Side-chain replacements in a minibinder against LolA

Our target is the bacterial outer membrane lipoprotein carrier protein LolA: MPSLLGIGGVASSEGSLHPAGELHSVQAVFTQEKHLKILARPLISQGTLTFQSPQSLRWEYLQPMHTVLLLHDGHIDKRIEHDGHFERDNGSGVEAMQIVLQDIGSWLDGRFNDNPLFTVHRQDQQTLELRPRDPGMESMIQRIELRLGAQKGVVEQVTIVEGDEDFTVITFSQVVLNEEIPANRFTTP

We start from this 64-residue minibinder: LMYDPDDPNNPPSPSTAAVLYIIALFWRSLKIPLLKLVAKELREAGDDEADDVEKEIAELEKEN

Here is the predicted structure of the unmutated complex.
């Protein structure tokens, strides 16, 4: 009878368990390397990702600074922890993020197979390249490169290129798909 | 982070691609706070590289 104790939650995406066979949530741990021209060695960051389709995100850096980005119901909340408490940061970048988020809602209504924000080029079996169509967006983030993992539906690595010597590599691990996520994960730091 | 496994070409959905871009903007917005932390740690370690990092912070703060 030990098999009953060994029944783990093997998440299955084959069954359309929740809406129409789509992936609807992901949780993961990440390690990030940020390469900057000024630094002799890349900055190493560690954190977690929680995402629930269509637009609920918790992106949290735990090291070296504890910072949280929350997307939920069309709103963006950027928080930085200082002395054991989170402070809202309405400054740099939030307005640009809000504009992008608003544009997504408008474009998703009828254009699923055409990516209105990015050209998408498949470079090989495991690699996709996203380039912003808008020059203003491209001036901030030149391109995003994705490496697809062995786990179906999951990107293994993301490379964000801001410039020739400025790029960031994000590697995901400990991926959990389609588990229920409490709604307060997207609303409280 | 996620892509549609039912798409035979496996491109990221428009919402996934846009979320990735927003994450990139978030990370970009943390550049000055992160460099300040690096400069503080270098200074506490007595590492003169702190001078170069502090100069970079000052240059970035001059940009709009």

All structures and binding effects here are computed, and would need experiments to confirm them.

As long as F26M + L30Y + K31M is included, the binder is predicted to underperform the parent sequence, our best design so far. In the binder's first helix, Met26 loses the ring's contacts with target Thr67, Val68, Lys78 and Met97. Tyr30 adds a hydrogen bond to target Ser45, and Met31 trades target Leu36 for Lys34. The lost packing may outweigh the gains, and we keep the parent.

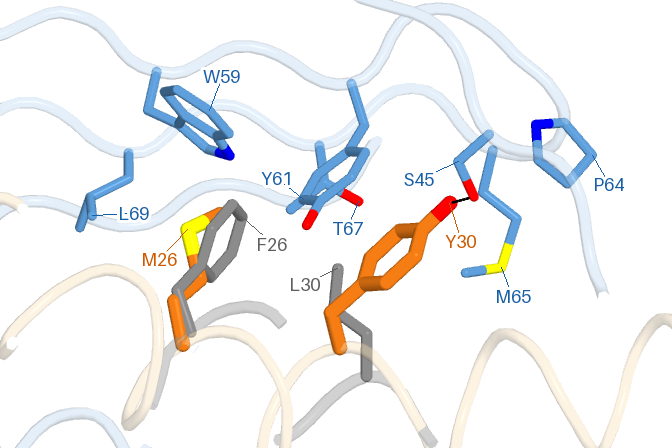
F26M + L30Y near target Ser45, Trp59 and Tyr61, with old side chains gray, new ones orange and target residues blue. Here and below, any dashes link polar atoms that lie close in one sampled model; the text counts only contacts that most of the models share.

The L25H + L35I candidate is expected to leave this binder far less able to bind the target. In the first helix, His25 exchanges target Ala96 and Met140 for Met137, while Ile35 lets go of target Leu39. A polar ring probably suits that greasy patch poorly, though either replacement could be responsible.

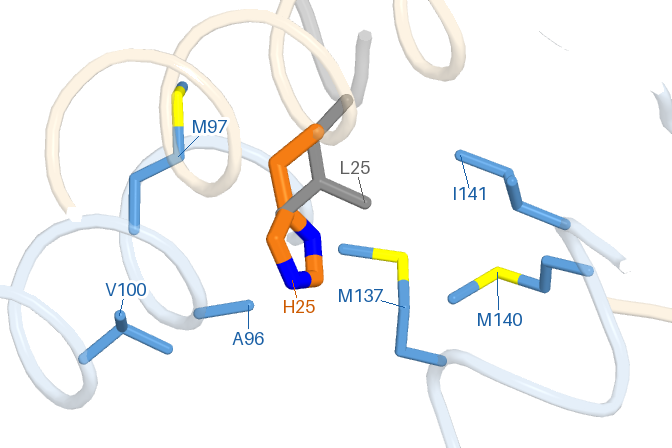
L25H among target Ala96, Met97, Met137 and Met140.

Next to the parent sequence, the M2T + S29L candidate is predicted to bind far worse. The parent's Met2, in the opening loop, rests on target Phe51, and its helical Ser29 hydrogen-bonds to target Lys78. The candidate cannot be placed reliably on the target, so we have no new contacts to explain the drop.

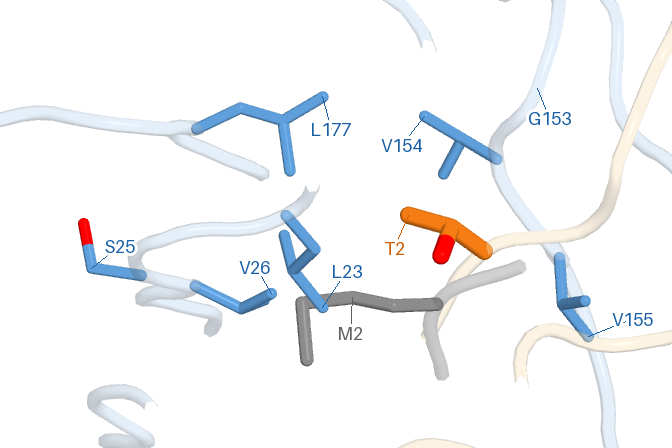
M2T near target Leu23, Val26 and Val155.

In silico, L1I + M2L + P14W should lower affinity for the target. Trp14, early in the binder's first helix, leaves target Phe112 for Ile104, Trp107, Leu108 and Asn115, and Leu2 adds target Leu23 and Val26. But Ile1 loses target Leu49 and the backbone hydrogen bond to Val155. Losing that pairing may cost more than the added packing returns.

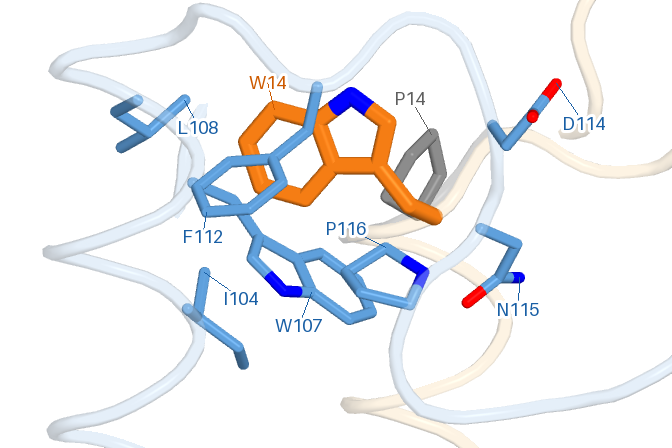
P14W beside target Ile104, Trp107, Leu108 and Phe112.

Predicted binding after M2L + A17S + L34I is about unchanged. The binder's Leu2 keeps target Phe51 and adds Leu23 and His24. In the first helix, Ser17 gains a hydrogen bond to target Asn115, while Ile34 only grazes target Leu43 and Met65, where leucine sits snugly. These effects may cancel, and the starting design remains our parent.

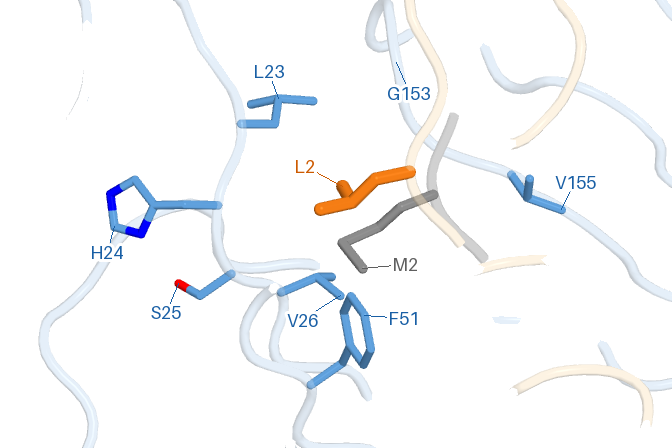
M2L near target Leu23, His24 and Phe51.

In terms of modelled binding, A24K + W27E + L30Y is an improvement over the parent sequence. Along the first helix, Lys24 forms a salt bridge with target Glu162, which alanine cannot do, although it also approaches the like charge of target Lys34. Glu27 gives up tryptophan's hydrogen bond to target Thr168 for a salt bridge with that same lysine. Tyr30 leaves target Tyr61 for Met65, Thr67 and Ile80, and hydrogen-bonds to Asp89. Matching the target's charges plausibly helps, but we cannot divide the credit. All three replacements carry forward.

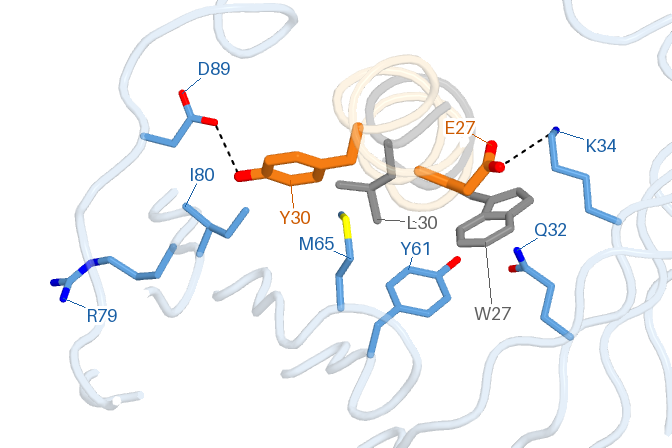
W27E + L30Y with target Lys34, Tyr61, Met65 and Asp89.

With V19A + F26L + Y30I included, the binder is expected to underperform this new parent. All three helical side chains shrink. Ala19 hardly reaches target Phe51 and Leu57, Leu26 loses target Thr67 and Val68, and Ile30 swaps tyrosine's contacts, hydrogen bond included, for target Tyr61 alone. The helix probably fills its site less well.

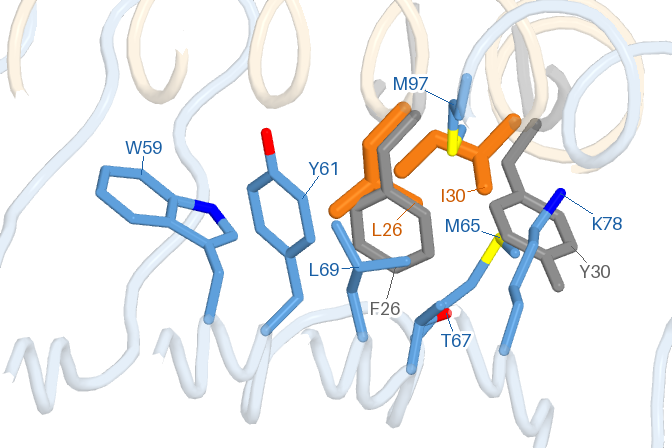
F26L + Y30I near target Trp59, Tyr61, Thr67 and Leu69.

The P12V + E63Q candidate is predicted to leave the binder better able to bind. In the opening loop, Val12 keeps target Val120 and Leu130, gives up Leu128 and Leu146, and makes a backbone hydrogen bond to target Asn115. Unlike proline, valine has an amide hydrogen to donate. Position 63, in the second helix, has no lasting target contact either way, so the loop is the likelier cause. We keep both.

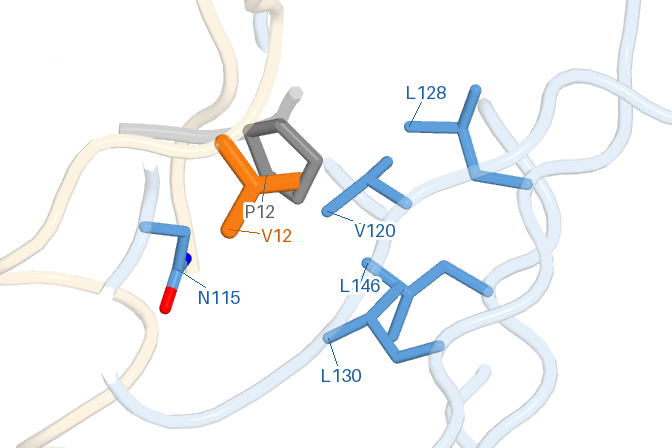
P12V beside target Asn115, Val120 and Leu130.

Next to the parent sequence, the D6Y candidate binds about equally well in the model. The loop's Asp6 only brushes target Lys152, and Tyr6 leans on target Pro19 instead, while the binder's Tyr3 loses a hydrogen bond to target Gly153. It looks like an even trade, and Asp6 stays.

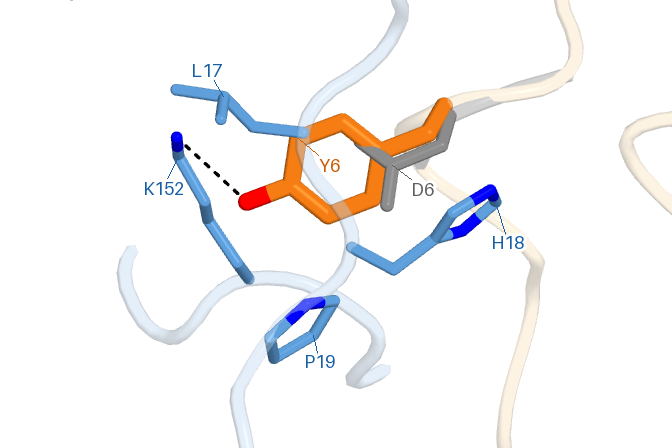
D6Y near target Pro19 and Lys152.

In silico, V12K + Y21F should lower affinity. The binder's Lys12 loses valine's hold on target Asn115, Val120 and Leu130, whereas Phe21, in the first helix, touches the same residues as tyrosine. That points tentatively to position 12, where a charge seems ill suited to the hydrophobic surface.

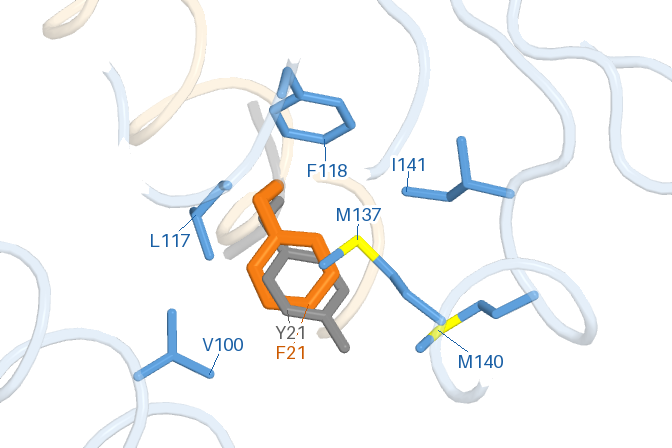
Y21F among target Val100, Leu117, Met137 and Met140.

After F26M + E49K, computed binding is essentially unchanged. This time the binder's Met26 retains the ring's partners except target Met97, so a flexible hydrophobic chain can apparently stand in here. In the second helix, Lys49 gives up target Leu39 and a hydrogen bond to the Ala40 backbone, and just skims Ile38. Neither replacement is kept.

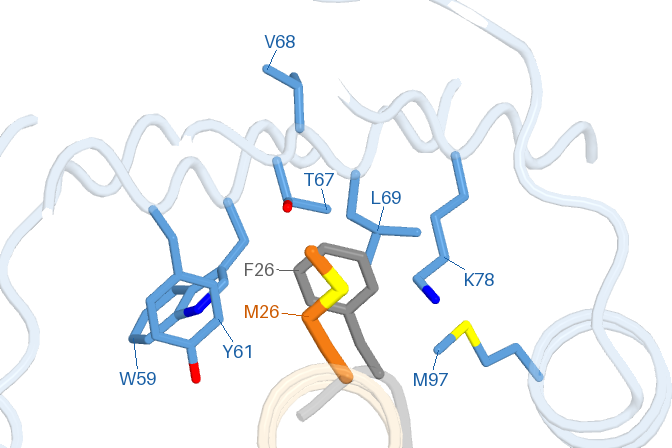
F26M among target Trp59, Tyr61, Leu69 and Met97.

In terms of predicted binding, L1F + D6A + V53F is a step backward from the parent sequence. The binder's Phe1 keeps its backbone pairing with target Val155 and adds Leu49, Phe51, Trp59 and Phe172. Phe53, in the second helix, settles against target Ile38. The binder's Pro5 and Ala6 lose touch with target Lys152, but the contacts do not clearly explain the result.

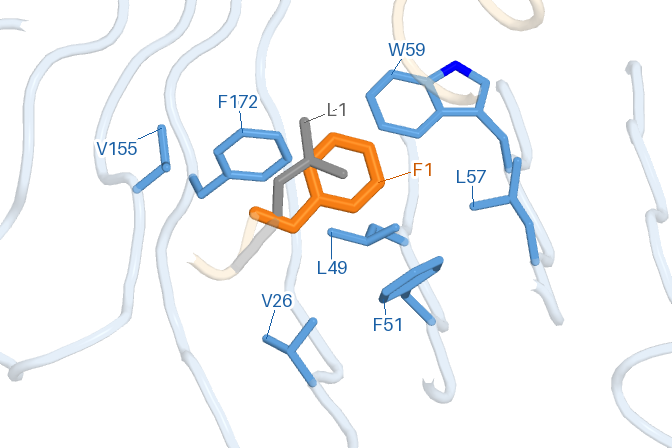
L1F among target Leu49, Phe51, Trp59 and Phe172.

As long as V12E is included, the binder is predicted to fall short of the parent sequence. Glu12 still touches target Val120 and Leu130, and hydrogen-bonds to Asn115, though no longer through its own backbone. Some packing along the first helix also goes. This replacement stands alone, and the likely cost is holding a charge against hydrophobic side chains.

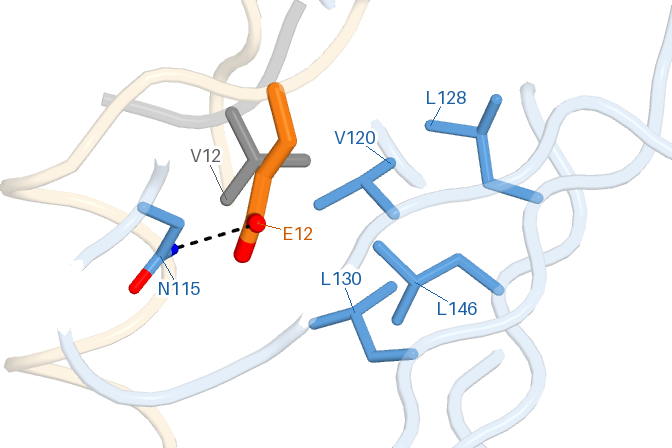
V12E beside target Asn115, Val120 and Leu130.

The P11I + L34K candidate is expected to leave the binder less able to bind. The loop's Pro11 lies against target Val120 and Leu128, but Ile11 finds no stable partner. Lys34 abandons leucine's seat on target Leu43 and Pro64 for glancing contacts nearby. Either loss of hydrophobic packing could account for this.

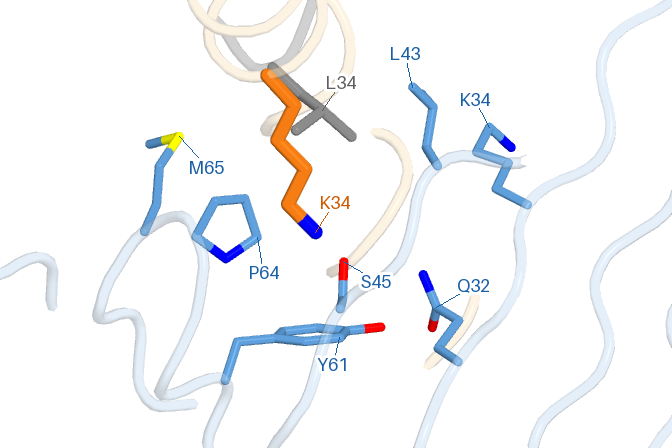
L34K near target Leu43, Tyr61, Pro64 and Met65.

Next to the parent sequence, the S29L candidate is predicted to bind better. Ser29 touches target Ser92 and hydrogen-bonds to Lys78. Leu29 bonds to that lysine through its backbone and reaches target Leu69, Gly93 and Val94, probably covering nonpolar surface that serine leaves open. We keep it. The earlier drop with M2T + S29L may therefore reflect Thr2, or the different parent.

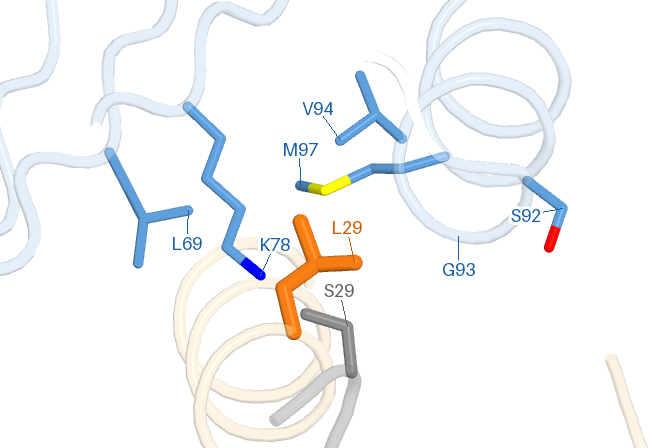
S29L among target Leu69, Lys78, Gly93 and Val94.

In silico, A17S + P33R + N64Q should not appreciably alter affinity. Ser17 again hydrogen-bonds to target Asn115, and Arg33, further along the helix, keeps target Met65 and adds Ile80. At the binder's tail, Gln64 loses a faint contact with target Ser92. The new hydrogen bond may only repay the cost of shedding water, and the parent stands.

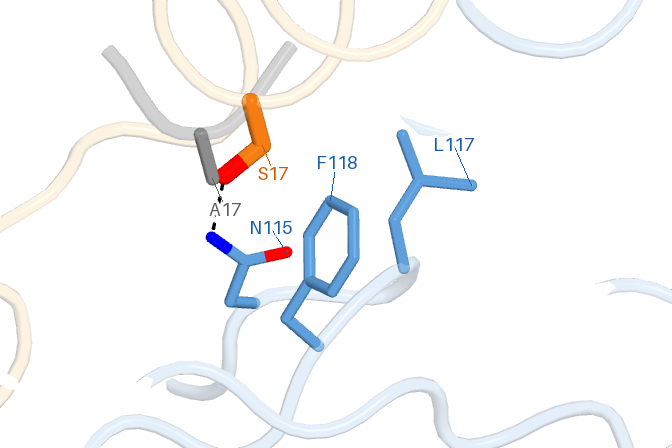
A17S beside target Asn115, Leu117 and Phe118.

The best design overall carries P12V + A24K + W27E + S29L + L30Y + E63Q, and is predicted to bind far better than the start, with a confidently modelled interface: LMYDPDDPNNPVSPSTAAVLYIIKLFERLYKIPLLKLVAKELREAGDDEADDVEKEIAELEKQN

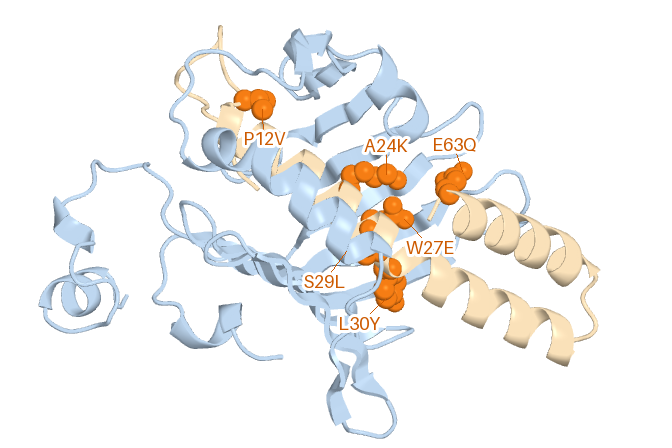
The final complex, with the target pale blue, the binder pale orange and side chains that differ from the start as orange spheres.

So what does LolA want from a binder? The predictions favor a largely hydrophobic first helix, with Tyr21, Ile22, Leu25, Phe26, Leu29, Tyr30 and Leu34 carrying much of the interface. Leucine at 29 is the one gain we can assign to a single replacement. Position 26 suits a large nonpolar side chain, with methionine tolerated in one setting. Charges are favored where they have partners, as with the binder's Lys24 and Glu27 opposite target Glu162 and Lys34, though these arrive together with Tyr30.

In the opening loop, the predictions favor backbone pairing of Leu1 and Tyr3 with target Val155 and Gly153, a hydrophobic residue at 2, proline at 11 and valine at 12. They disfavor charge at 12. On the weaker evidence of combined replacements, they also disfavor polar side chains at binder positions 2, 25 and 34, and shrinking 19, 26 and 30 together. And extra contacts are no guarantee: the candidates with large aromatic rings at 1 or 14 touch more of the target there, yet are predicted to bind less well.